# Reshaping a nanobody against a Maritalea DUF3224 protein

The target was a DUF3224 domain-containing protein from Maritalea, possibly a single domain of it: MRILAGEFTIAKWEEKSFLEVSDPAKANEADIVYNVSGDLKGQLSGKYLLIYQNEQTASYCGALQFTGTIGALEGTFFLQEIGTFANDIARTAWTIIKGSGQGDFAKIVGAGSYAATDGTVNFSLEVEGI

The starting nanobody, numbered sequentially like the target: QVQLQESGGGLVQAGGSLRLSCAASGRTFDYNGMGWFRQAPGKEREFVAAVYKRSGKTYNADSVKGRFTISRDNAKNTVSLQMNSLKPEDTAVYYCAAISGLFMTEDYANYWGQGTQVTVSS

A model of the two together, with the target as the first chain:
């Protein structure tokens, strides 16, 4: 078991509605890309579905592909993301999707999290199978 | 899908005031708020102020706090930036943006106006 620490910044965030719902709620999807550094180096790319209960709170889920390196290892794997936005903080849990890895990450499994405000986001990821 | 048109820029003496306006049209229900950003020659674009579309909660950069006030008119789909006590360092192109994401910051701004010049002379 390895505990990885990293950080990401937003390279792309494109959000639009996917259902028309009554105020104050919104139902949006987002296309995202993050630049990742630290123990992981590369990009996360993927999609979110976000349900805003109002302008200041949301619940969201997503799927993200990591492409890049962990030390000398390289390849790709996917994460599931589930989180909430409230009190100006986005709190997210990540799960590595077992069986989604390629290259040096073929057997990777694990879980992680972050708590984000604006700017650079620090995350942790606890992994096995690498 | 969202079109933004700024107005109200110009030349003003230090200590003076200007009011910028931004009209939004098109598919406006996709964004959460609107904001103002500015870029001085040779500098990176920086945040000035933003307002949530429905609640009206506002955010201001520290450099303009107490001098600039952002406000909105939902009936006209406009936001305004009242700029008081202007200084030469406020000289910049001011951009209106529609912000779609969780935070009222540039990273979540999907739609931008063309910009309006503000010049503050000493």
């Amino acid at each position: 078991m390895r505990i990885l620490a990293g950080e990401f910044t937003i390279a792309k965030w494109e959000e639009k509605s996917f259902l028309e719902v009554s105020d104050p709620a919104k139902a949006n999807e987002a296309d995202i890309v993050y630049n990742v550094s630290g123990d992981l180096k590369g990009q996360l790319s993927g999609k979110y579905l976000l349900i805003y209960q109002n302008e200041q709170t949301a619940s969201y889920c997503g799927a993200l592909q990591f492409t890049g390196t962990i030390g000398a290892l390289e390849g790709t794997f996917f994460l599931q993301e589930i989180g909430t936005f409230a009190n100006d903080i986005a709190r997210t849990a990540w799960t590595i999707i077992k069986g989604s890895g390629q290259g040096d990450f073929a057997k990777i499994v694990g879980a992680g999290s972050y708590a984000a405000t604006d700017g650079t986001v620090n995350f942790s990821l606890e992994v096995e199978g690498i | 899908q969202v079109q933004l048109q700024e107005s109200g820029g110009g030349l003003v003496q230090a200590g003076g005031s200007l009011r910028l306006s931004c009209a939004a049209s098109g598919r406006t229900f996709d964004y959460n708020g609107m904001g103002w950003f500015r870029q001085a020659p040779g500098k990176e674009r920086e945040f000035v102020a933003a307002v949530y579309k429905r609640s009206g909660k506002t955010y201001n950069a520290d450099s303009v706090k107490g001098r600039f006030t952002i406000s909105r008119d939902n009936a006209k789909n406009t936001v305004s930036l009242q700029m008081n006590s202007l200084k030469p360092e406020d000289t910049a192109v001011y951009y209106c943006a529609a912000i779609s994401g969780l935070f009222m910051t540039e990273d979540y701004a999907n739609y931008w106006g063309q910009g309006t010049q503000v010049t503050v002379s000493s």

Nothing here was measured; every structure and effect on binding is a prediction.

## Step 1: L102F

The binder's Leu102, in CDR3, packed against the target's Leu50, Tyr52 and Phe85. The predicted verdict on L102F was a gain, making this design the reference, the basis for further substitutions. Phe102 kept those partners and also reached Trp13, Ala58, Tyr60 and Ala90, probably because its ring filled this hydrophobic patch better.

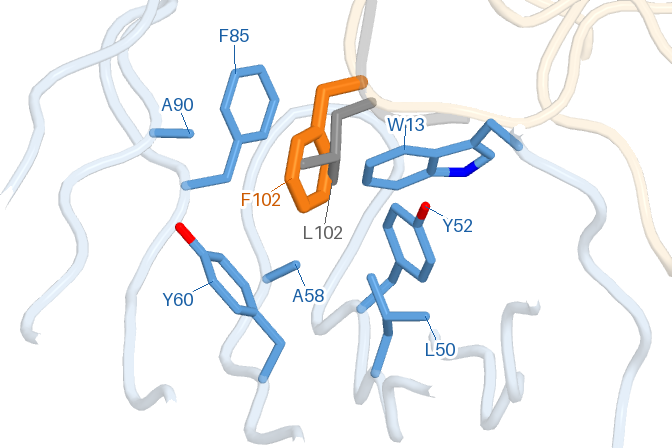
L102F, old side chain gray and new orange, with target residues including Leu50, Tyr52 and Phe85 in blue. Here and below, any dashes link polar atoms that lie close in one sampled model; some don't hold up in repeat predictions, and the text doesn't count them.

## Step 2: Y52V, R54K and S100R

In CDR2, the binder's Tyr52 and Arg54 both touched the target's Glu55, and Arg54 also formed a salt bridge with Asp23 and a hydrogen bond to Pro24's backbone. Ser100, in CDR3, lay against the target's Glu15. With all three substitutions, predicted affinity fell sharply, and the reference stood. The complex could not be modelled reliably, and this step alone could not assign blame.

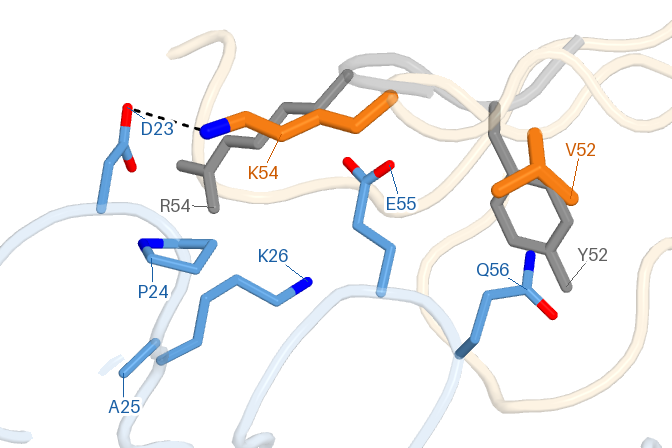
R54K and Y52V, with the target's Asp23, Pro24 and Glu55.

## Step 3: S100R

Here only the binder's Ser100, beside the target's Glu15, was replaced. Predicted affinity was severely compromised, and S100R was dropped. Arginine might seem a natural partner for glutamate, but no dependable binding arrangement emerged to explain the loss. S100R alone could account for step 2, leaving Y52V and R54K unjudged.

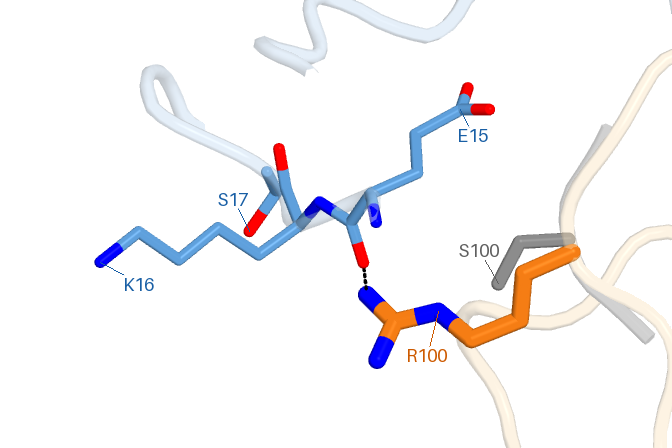
S100R, with the target's Glu15, Lys16 and Ser17.

## Step 4: G101Y

The binder's Gly101, in CDR3, only grazed the target's Trp13, Glu15 and Tyr52. G101Y was computed to be a large loss and was discarded. The nanobody's placement again became uncertain. Perhaps the ring had no room, or the loop needed glycine's backbone freedom.

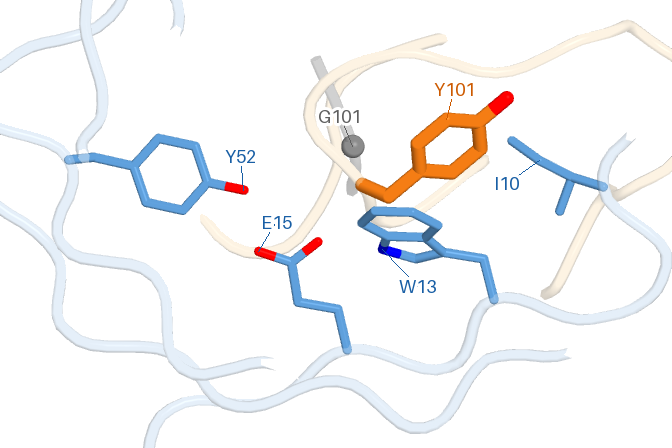
G101Y, with the target's Trp13, Glu15 and Tyr52.

## Step 5: D107W

The binder's Asp107, in CDR3, rested on the target's Ile10. With tryptophan there, expected affinity fell, so aspartate stayed. Trp107 touched Thr9 and Gly119 as well as Ile10, while the binder's Phe102 lost Ala58 and Phe103 gained Ala116. The bulk may have shifted the loop unfavorably.

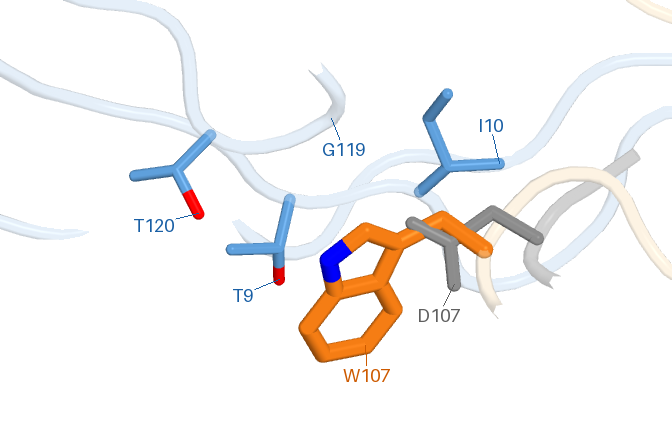
D107W, with the target's Thr9, Ile10 and Gly119.

## Step 6: Y52T

The binder's Tyr52 packed against the target's Glu55. Y52T compromised predicted affinity and was not kept. Threonine hardly reached Glu55, suggesting that this position needed a longer side chain.

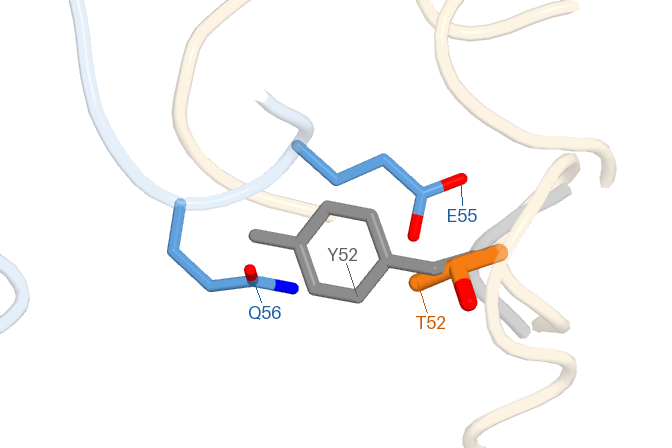
Y52T, with the target's Glu55 and Gln56.

## Step 7: N110D

The binder's Asn110, in CDR3, hydrogen-bonded to the backbone of the target's Trp13. The modelled verdict on N110D was a loss, leaving the reference unchanged. Asp110 merely brushed Trp13 and Glu14. Aspartate lacks the amide's hydrogen-bond donor, and its charge was probably unwelcome near Glu14.

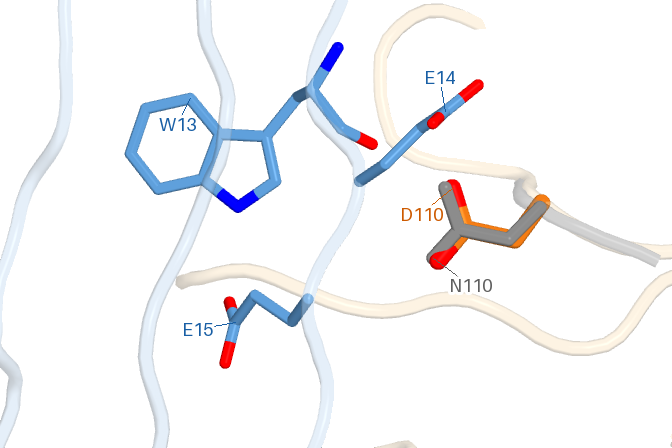
N110D, with the target's Trp13, Glu14 and Glu15.

## Step 8: Y108W

The binder's Tyr108, in CDR3, sat against the target's Ile10 and Trp13. When tryptophan replaced it, predicted affinity dropped, so tyrosine remained. Trp108 kept both partners, but the binder's Ser100, Phe102 and Asp107 lost contact with Glu15, Ala58 and Ile10, respectively. The larger ring may have displaced CDR3, at a cost that new polar bonds from Asp30 in CDR1 did not repay.

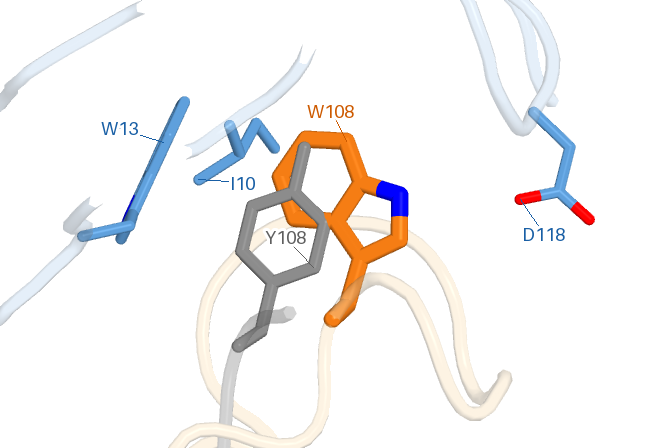
Y108W, with the target's Ile10, Trp13 and Asp118.

## Step 9: S100Y

The binder's Ser100 still lay against the target's Glu15. S100Y improved predicted affinity and entered the reference. Tyr100 also packed on Glu15, while the binder's Asp30 gained contact with Ser17 and backbone hydrogen bonds to Lys26 and Asn28. Lys53's backbone bond to Glu55 and Phe102's contact with Ala58 lapsed. Unlike flexible, charged arginine, tyrosine may have helped seat CDR1.

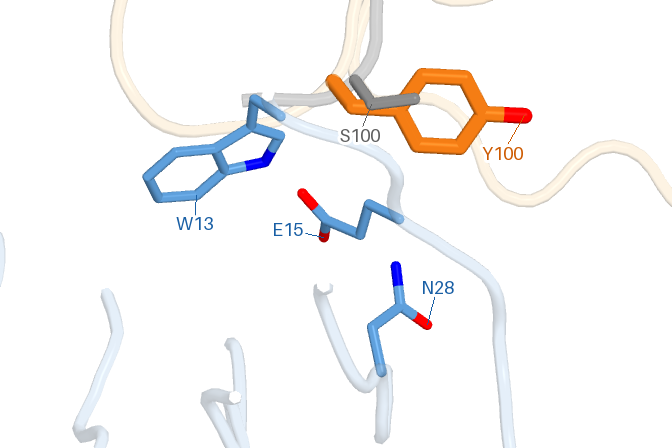
S100Y, with the target's Trp13, Glu15 and Asn28.

## Step 10: F29S, Y52R and F103W

By now the binder's Phe29, in CDR1, had no consistent partner. Its Tyr52 touched the target's Glu55 and Gln56, and its Phe103 touched Phe85, Asp88, Thr117 and Asp118. Together the substitutions were a predicted gain, and all were carried forward.

Ser29 met Val21, Arg52 added a hydrogen bond to Glu55's backbone, and Trp103 extended to Ala116. The binder's Lys53 regained its bond to Glu55, while Phe102 lost Trp13. Longer reach at 52 and broader packing at 103 plausibly helped, but no substitution could be credited individually.

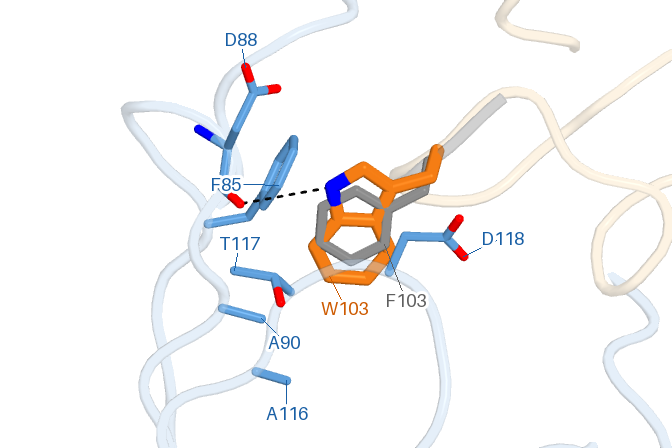
F103W, with target residues including Phe85, Asp88, Ala116 and Thr117.

## Step 11: Y100F

The binder's Tyr100 leaned on the target's Glu15. With Y100F, computed affinity declined, so tyrosine was retained. Phe100 still touched Glu15, but the binder's Ser29 lost Val21 and Asn32 lost Glu55. The hydroxyl apparently mattered, perhaps for positioning CDR1, though the contacts did not show how.

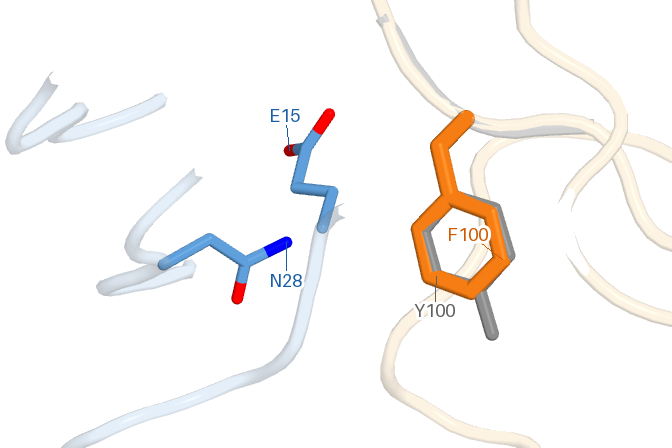
Y100F, with the target's Glu15 and Asn28.

## Step 12: S55V

The binder's Ser55, in CDR2, hydrogen-bonded to the target's Glu55 through both backbone and side chain. Predicted affinity was essentially unaltered by S55V, and the reference kept serine. Valine preserved the backbone bond and packed against Glu55, which may have offset the missing hydroxyl.

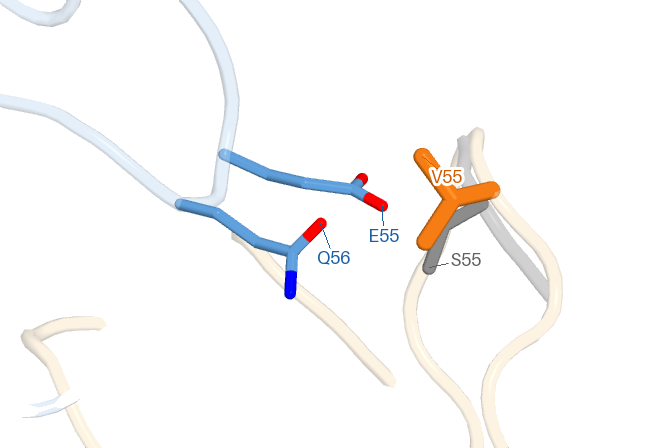
S55V, with the target's Glu55 and Gln56.

## Step 13: N32D

The binder's Asn32, in CDR1, hydrogen-bonded to the target's Lys26 and touched Glu55. The predicted verdict on N32D was a heavy loss, and it was set aside. Asp32 formed a salt bridge with Lys26 but sat close to negatively charged Glu15. The binder's Ser29 lost Val21, and hydrogen bonds from its Tyr31 and Arg52 disappeared. Repulsion likely outweighed the salt bridge.

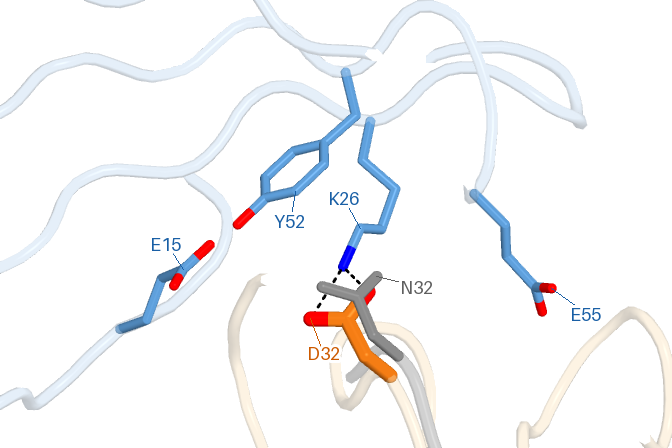
N32D, with the target's Glu15, Lys26 and Glu55.

## Step 14: F102L

The binder's Phe102 nestled among the target's Leu50, Tyr52, Tyr60, Phe85 and Ala90. Restoring leucine lowered expected affinity, so phenylalanine stayed. Leu102 touched only Tyr52 and Phe85, supporting the idea that this patch needed the larger ring.

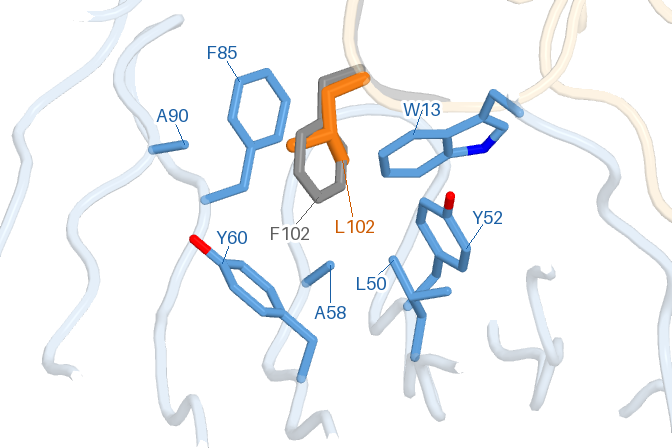
F102L, with target residues including Leu50, Tyr52, Tyr60 and Phe85.

## Step 15: D30N

The binder's Asp30 packed on the target's Lys16 and Ser17, hydrogen-bonded to Ser17's side chain and backbone, and used its own backbone to bond with Lys26 and Asn28. D30N compromised predicted affinity and was left out. Asn30 retained only bonds to Ser17's side chain and Asn28. The binder's Ser29 and Tyr31 also lost their contacts, although Arg27 gained a salt bridge with Glu20. The carboxylate probably anchored CDR1 better than an amide could.

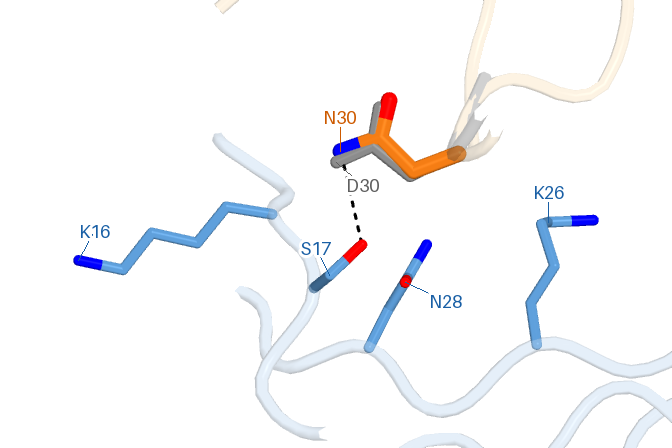
D30N, with the target's Lys16, Ser17, Lys26 and Asn28.

## What this target wants

The best design came from step 10. It carried F29S, Y52R, S100Y, L102F and F103W, and was predicted to bind far better than the start: QVQLQESGGGLVQAGGSLRLSCAASGRTSDYNGMGWFRQAPGKEREFVAAVRKRSGKTYNADSVKGRFTISRDNAKNTVSLQMNSLKPEDTAVYYCAAIYGFWMTEDYANYWGQGTQVTVSS

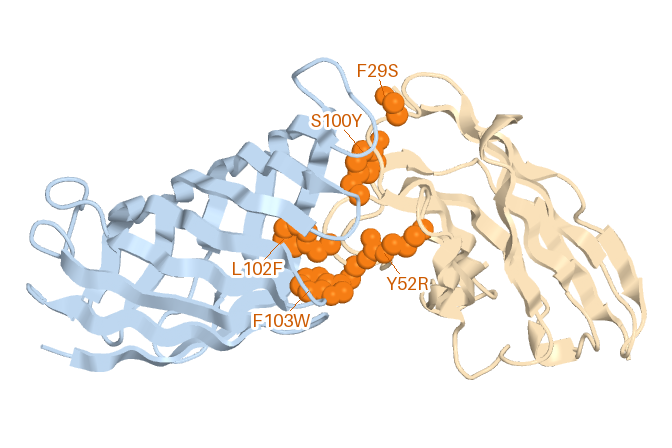
The final complex, target pale blue and binder pale orange, with side chains that differ from the start as orange spheres.

In CDR3, the predictions favor phenylalanine at 102 to fill the hydrophobic patch around the target's Leu50, Tyr52, Tyr60 and Phe85. They also favor tyrosine at 100 against Glu15, glycine at 101, tyrosine at 108 over Ile10 and Trp13, and asparagine at 110 for bonding to the target's backbone.

In the other loops, they favor aspartate at 30 near the target's Ser17, neutral asparagine at 32 near Lys26, and a side chain at 52 long enough to reach Glu55. Position 55 tolerated serine or valine. Ser29, Arg52 and Trp103 were supported only as a group, and Arg54, paired with the target's Asp23, was never tested alone.

The predictions argue against arginine at 100, added bulk at 101, 107 or 108, and negative charge at 32 or 110, near the target's Glu14 and Glu15.